Minibinder mutations against the beta-propeller protein YncE

The target was YncE from Nonomuraea, a DNA-binding beta-propeller fold protein, or possibly one domain of it.

Target sequence: MPSGLALAAALLLGTGSLVNPAAAAPAIQARYAGLTTCAKPKRHICGPWRLWLKGGATLPLRDAQVRSLDEHGRKLALRAPIAVDAHGRFAAYFKTSTRRLVVRNLNTRKVVSIPGTAGATPRSLLMHELDLAVSPHGRYVVVDPIPGSSTTSVIEVATGKTWALPDYARVRGFSPDGRLLQVQLDFEESVVYRPGGTLPSGGAAVVGWVTMRDGGTHFAGVSREGRTTYVRFYAAATAMEHRHPLRMTLPRGHEPRRLDYTSSGRLVLLSLKQPGEYASRSIDPATGKIKVVDSFRISTHTWDVHLAGE

Starting minibinder, 71 residues: MLLINKTKGFEVWEDDNGGVYLYVEKVDKVFKVNSEAFSEFLKEYGKKLSKKEIFTLKYLMDKYLYQRVSN

Co-folded model of the target and the binder:
Amino acid sequence: MPSGLALAAALLLGTGSLVNPAAAAPAIQARYAGLTTCAKPKRHICGPWRLWLKGGATLPLRDAQVRSLDEHGRKLALRAPIAVDAHGRFAAYFKTSTRRLVVRNLNTRKVVSIPGTAGATPRSLLMHELDLAVSPHGRYVVVDPIPGSSTTSVIEVATGKTWALPDYARVRGFSPDGRLLQVQLDFEESVVYRPGGTLPSGGAAVVGWVTMRDGGTHFAGVSREGRTTYVRFYAAATAMEHRHPLRMTLPRGHEPRRLDYTSSGRLVLLSLKQPGEYASRSIDPATGKIKVVDSFRISTHTWDVHLAGE
Amino acid sequence: MLLINKTKGFEVWEDDNGGVYLYVEKVDKVFKVNSEAFSEFLKEYGKKLSKKEIFTLKYLMDKYLYQRVSN
């Protein structure tokens, strides 16, 4: 594990003075965000938003607003929102010092403030009345007013450009490259959406809990029948299965919780065994081979958990 | 009980064991967040709620159904 030195190009034969970039730390991948509670007289929040990372480390986000504020800027007991992208590489939250919506790249530590009115809390709403999602690569943030998403906003982070979704539409996920959104209509079918385009932006509506591949031409879904878990594959153009499903058996007590395509076209299935025990499995869609790639338990005394991708 | 979210017409509460409950102001009823209780609630009170209120309730159910509590 070499040090993080950046050295001018002074080359010496056989020495450690060769210019290497700072030794790469393992890439940060967040499993979830949460708030620590303390049991003092009554259970209460006693720390900043914190990310729990693959590998066991944690990362406090000390610039992230924890408590919502009333109209006069006074702290409420309710929380400001946070989101982590499906790949665990970006976080979106309100920055305490500016009260503006930001996206943090967890690996570079760069924090981008969303410009214009898109970076402010919507008029007549307080931070706790919002839910957030952030796309892979930090390209988009979705702002979901609670109660429900009758008026969900999709925001392009770099520009602050904003598109409103129609009533009863929800963003369920993003393509792995972060260019397309999976929009669920009326709690039923998912369609492909390109921000700034039509809704749907092509293809037919796919029923069920599904994840969208890059390009928006394919979805994969997970279902369970008895003890068998199936991964099914749908063509977006027809909403029909286009190949035989894959089959697997999860460990007893584990239920499918989330399925996501990666940028390589593999799938990652997150399973949950209550209470709070998670495992991630990489699935090769060509062979059906499965490999456990992560396992974790939600840390004790943790509140308001936001899984990566939620 | 700890209030963990509030919006117009709805409150979300958590007990000391991490059980999550929804309070629906329009009908002055509370139920535990699980599929059976939600189905029973909708059967008895769903006709008294608007489409937007039912959508909001489904949203909150989806958000909190798997809310994990620490052991």

The site mixed charged strand residues, including Asp131, Asp144, Arg170 and Arg172, with loops bearing Ile146, Pro147, Tyr168, Phe187 and Trp303. The binder met it mainly through its first strand, its second helix and the loop after that helix. All structures and effects on binding here were estimates from structure prediction, not measurements. Each mutant was built on the best design so far, called the reference, and compared with it.

1. With K51M and R68T included, the binder was predicted to underperform the reference. In the binder's second helix, Lys51 had rested on target Tyr168, whereas Met51 only grazed Phe187. In the following loop, Arg68 had packed against target Ile298 and hydrogen-bonded to the Thr302 backbone, but the shorter Thr68 merely brushed Pro275 and Gly276. Either loss could have been responsible, and neither mutation was kept.

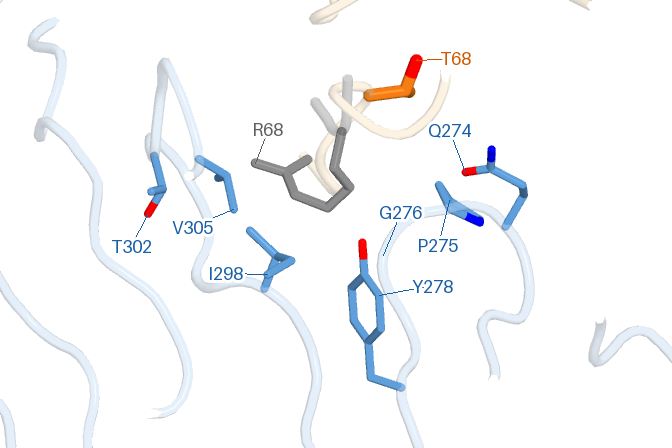
R68T near target Pro275, Gly276, Ile298 and Thr302, with the old side chain in gray, the new one in orange and target residues in blue. Throughout, dashed lines are the polar contacts of just the one model drawn; only those that persist from model to model count as bonds in the text.

2. F55R with R68V sharply impaired predicted binding. Phe55, in the second helix, had lain against target Gly148, Tyr168, Arg170 and Phe187. Arg55 formed a salt bridge with Asp186 but kept only Tyr168 from that group, and binder Lys51 came off Tyr168. Val68 packed on target Tyr278 and Ile298 without the old hydrogen bond. The salt bridge may have been poor compensation for the lost packing, although the mutations were not separated. Both were dropped.

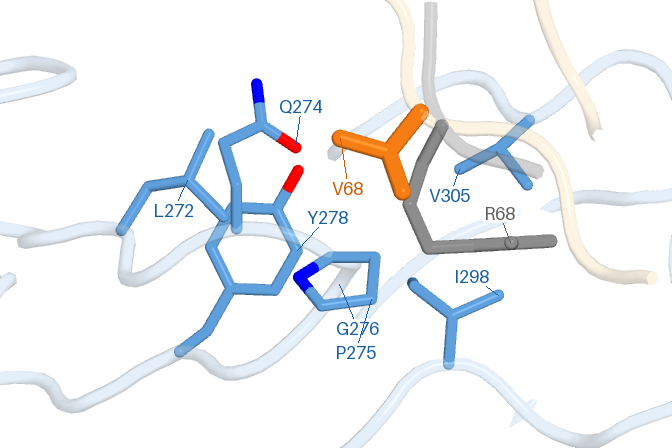
R68V beside target Tyr278 and Ile298.

3. I4L was evaluated next, and the mutant was modelled to bind about as tightly as the reference. This first-strand residue kept its backbone hydrogen bond to target Arg79, while its packing moved from Arg79 to Trp303. Binder Thr56 stopped packing on target Pro147. The similar side chains apparently traded comparable contacts, and Ile4 stayed.

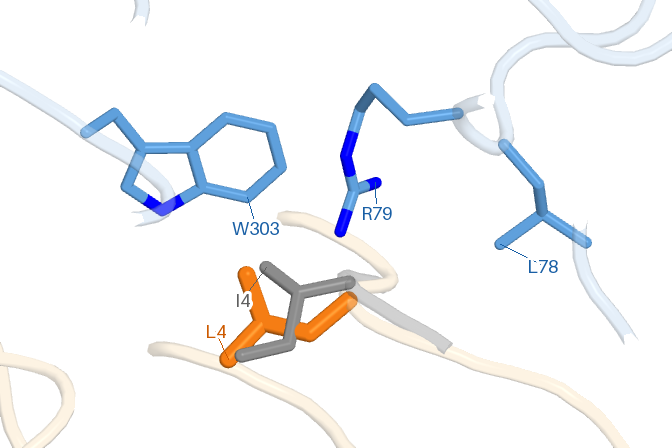
I4L with target Leu78, Arg79 and Trp303.

4. A binder carrying F55V and R68Q was expected to fall far short of the reference. Val55 still met target Tyr168 and Phe187 but not Gly148 or Arg170, and Gln68 gave up Ile298 and Thr302 for a faint touch on Pro275. Binder Ile4 also lost its hydrogen bond to target Arg79, and binder Tyr59 its packing on Asp144. Valine may have been too short for the space, but the second mutation clouded the attribution. The pair was discarded.

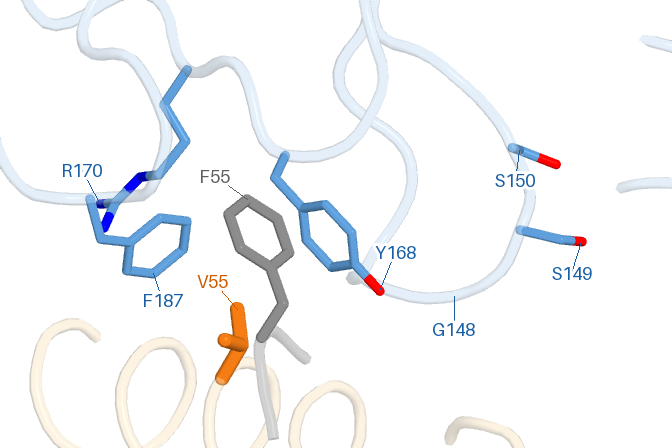
F55V among target Gly148, Tyr168, Arg170 and Phe187.

5. T7V improved predicted binding. In the first strand, Thr7 had packed on target Ile146 and Pro147 and hydrogen-bonded to the Ile146 backbone. Valine, similar in shape but lacking the hydroxyl, kept the packing and added Glu129. The gain came despite losing that hydrogen bond and the one from binder Arg68 to target Thr302, which suggested that this greasy patch preferred a nonpolar partner. The mutant became the reference.

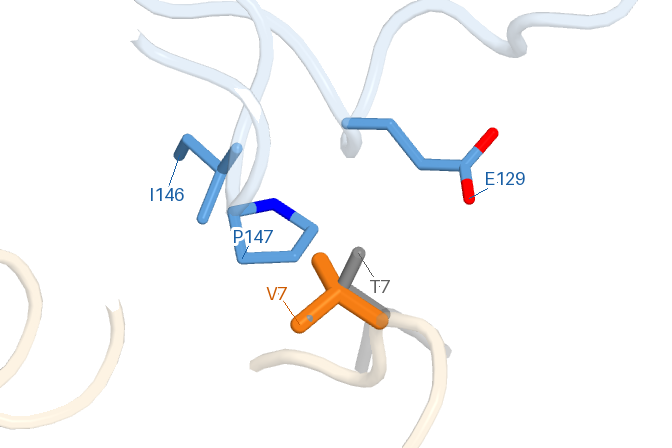
T7V against target Glu129, Ile146 and Pro147.

6. K6L and F55L were evaluated together, and the result was a much looser predicted binder. Lys6, in the first strand, had made a backbone hydrogen bond to target His128, whereas Leu6 packed on Leu78. Leu55 kept target Tyr168 but lost Arg170 and Phe187. The binder shifted, with Tyr59 leaving target Asp131 and gaining Pro147, Val7 leaving Glu129, and Lys51 leaving Tyr168. Neither mutation was carried forward.

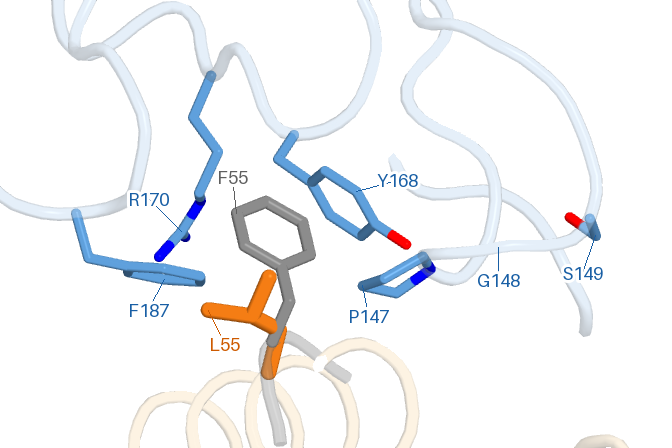
F55L, from the double mutant, near target Tyr168, Arg170 and Phe187.

7. With F55L alone, the binder was predicted to underperform the reference badly. Leu55 reached target Tyr168 and Phe187 but not Arg170. Binder Lys6 gained target Leu78, while Val7, Lys51 and Tyr59 suffered the same losses as in the previous mutant. This mutation was therefore enough for a large drop. Hydrophobicity alone did not suffice, and the flat ring probably fitted this surface better than a branched chain. Phe55 remained.

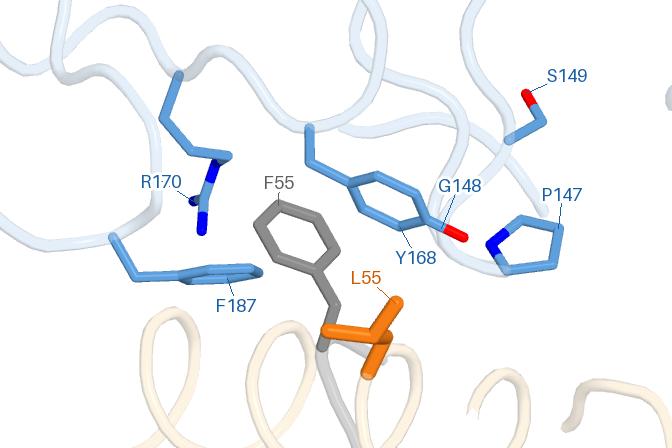
F55L, as a single mutation, with target Gly148, Tyr168, Arg170 and Phe187.

8. K52H with K63R, both in the second helix, strengthened modelled binding. Lys52 had hardly reached target Tyr168, whereas His52 packed on Gly148, Ser149 and Tyr168 and hydrogen-bonded to Tyr168 and the Gly148 backbone. Lys63 had packed on target Asp131 and Ile146, forming a salt bridge with Asp131. Arg63 bridged both Asp131 and Asp304 and hydrogen-bonded to His306 and the Val305 backbone, though it approached the like-charged Arg79. The binder shifted, bringing Phe55 onto target Gly148 and Thr56 onto Ile146. Both mutations entered the reference, with their separate shares unresolved.

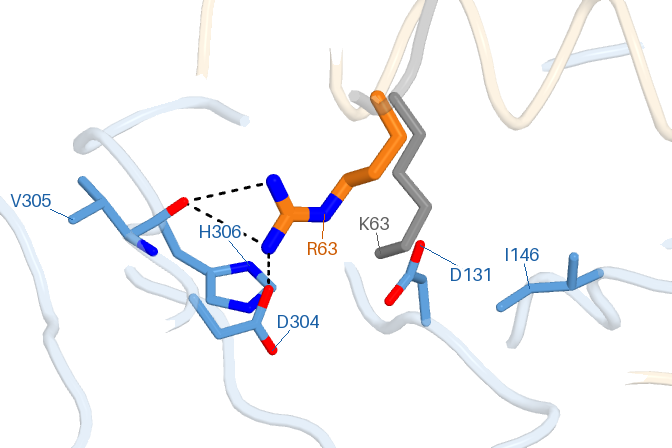
K63R among target Asp131, Asp304, Val305 and His306.

9. The reversal R63K was evaluated, and it gave a looser predicted binder than the reference. Lys63 returned to target Asp131 and Ile146 and lost Asp304, Val305 and His306. Binder Asn5 also lost its hydrogen bond to the target His128 backbone. Because His52 was unchanged, this isolated a benefit from arginine. The charge was the same, so the likely advantage was the longer reach and broader hydrogen bonding of the guanidinium group. Arg63 was retained.

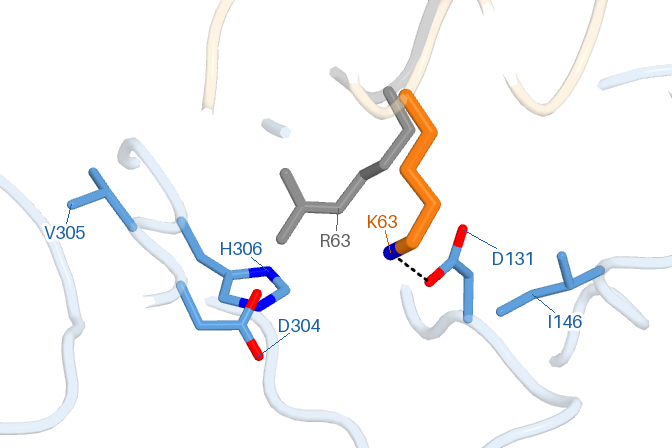
R63K with target Asp131, Ile146, Asp304 and His306.

10. With K58Y and Y59K in the second helix, the binder was expected to outbind the reference. Tyr58 packed on target Phe187, as the lysine had. Tyr59 had hydrogen-bonded to target Asp131 and packed against Asp144. Lys59 instead formed a salt bridge with Asp144 and a hydrogen bond to the Pro145 backbone, while still lying along Ile146 and Arg170. Binder His52 lost its hydrogen bond to target Gly148, and Arg63 its bridge to Asp131. The new charge pair, the new aromatic contact or both could have outweighed those losses. Both mutations were kept.

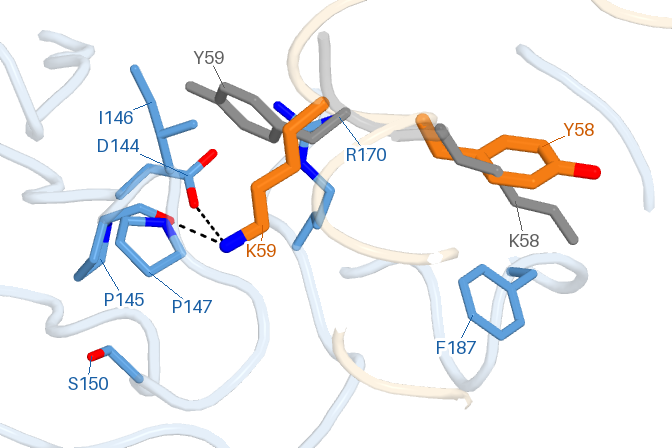
Y59K and K58Y with target Asp144, Pro145, Ile146, Arg170 and Phe187.

11. K6Y with R68V left predicted binding about where it was. Tyr6 kept the hydrogen bond to target His128, which depended on its backbone. Arg68 by now only skimmed target Gln274, Pro275 and Gly276, and Val68 packed on Ile298. Binder Arg63 regained its bridge to target Asp131 but lost Val305 and His306. The tolerance of Val68 here hinted that F55R had driven the drop in mutant 2, though the backgrounds differed. The reference was unchanged.

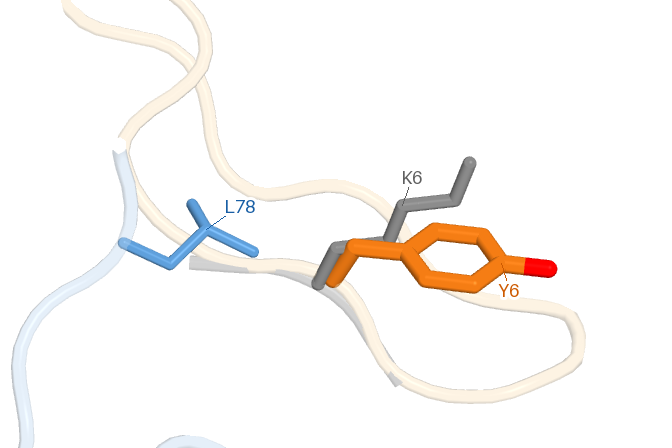
K6Y near target Leu78.

12. Y66W was evaluated in the loop after the second helix, and the mutant was computed to bind about as tightly as the reference. The larger ring kept target Arg257 and Leu272 and added Trp209, while binder Val69 lost its packing on target Ile298. Gain and loss may have cancelled, and Tyr66 stayed.

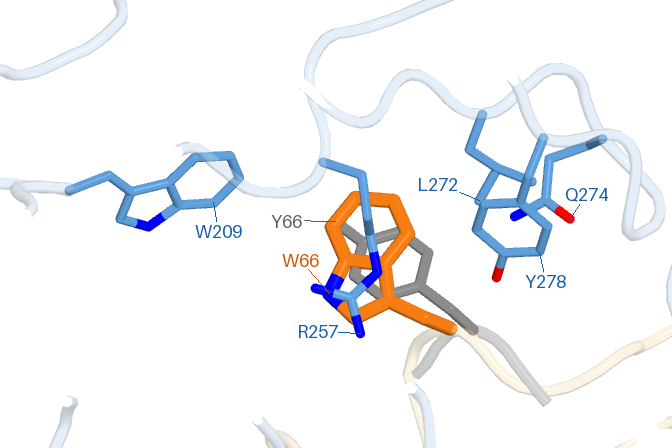
Y66W beside target Trp209, Arg257 and Leu272.

13. With L3A and N5H in the first strand, the binder was predicted to trail the reference. Leu3 had packed on target Leu78, which the small alanine scarcely reached. His5 packed on target Ile146 but gave up the hydrogen bond from Asn5 to the His128 backbone. Binder Lys6 picked up target Leu78, and Val69 lost Ile298. Either mutation could have loosened the strand's hold, and both were dropped.

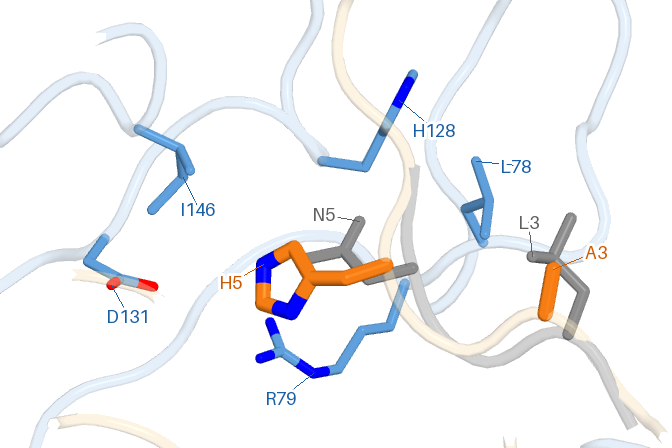
N5H and L3A with target Leu78, His128 and Ile146.

14. L2Y with F55K made little difference to modelled binding. In the first strand, Leu2 had only brushed target Arg43, whereas Tyr2 packed on Lys42, Arg43 and Trp303. Lys55 lost target Tyr168 and Arg170 but kept Gly148 and Phe187 and hydrogen-bonded to the Asp167 backbone. Binder His52 also bonded to Asp167, while Lys51 lost target Tyr168 and Asp186. Phe55 was thus replaceable in this setting, perhaps because lysine's long chain preserved some packing or because Tyr2 offset a loss. The contacts did not settle which, and the reference stood.

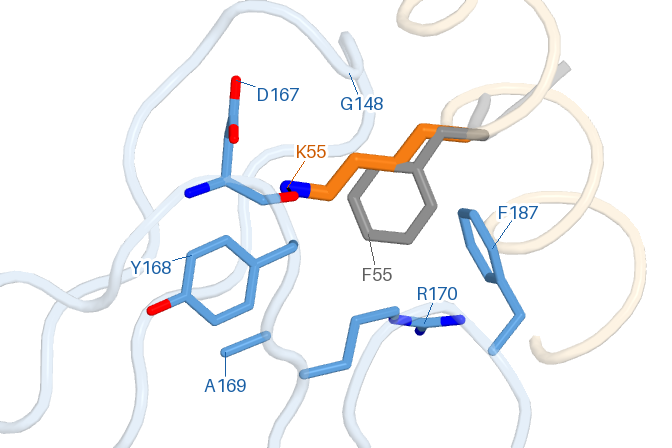
F55K among target Gly148, Asp167, Tyr168 and Phe187.

The best design was mutant 10, carrying T7V, K52H, K58Y, Y59K and K63R. It was predicted to bind far better than the starting design, with a confidently modelled interface.

Final sequence: MLLINKVKGFEVWEDDNGGVYLYVEKVDKVFKVNSEAFSEFLKEYGKKLSKHEIFTLYKLMDRYLYQRVSN

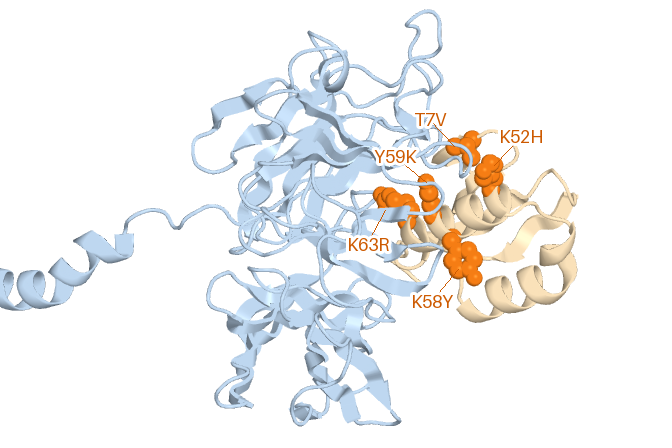
The final complex, with the target in pale blue, the binder in pale orange and the side chains that differ from the start as orange spheres.

The predictions favored a binder whose second helix combined flat rings with well-placed charges. Phenylalanine at binder position 55 covered target Gly148, Tyr168, Arg170 and Phe187, flanked by His52 on Tyr168 and Tyr58 on Phe187. Binder Lys59 paired with target Asp144, Arg63 with Asp304, and the unvaried Asp62 with Arg170 and Arg172. The first strand did best with nonpolar Val7 against target Ile146 and Pro147, supported by Leu3 on Leu78 and Asn5 at the His128 backbone. Only Val7, Phe55 and Arg63 had their advantage isolated by single mutations, while positions 4 and 66 accepted similar side chains.

The predictions argued against leucine at binder position 55, lysine at 63 and threonine at 7. They also disfavored valine or arginine at 55, L3A with N5H, and K51M with R68T, although each of these was seen only in a double mutant.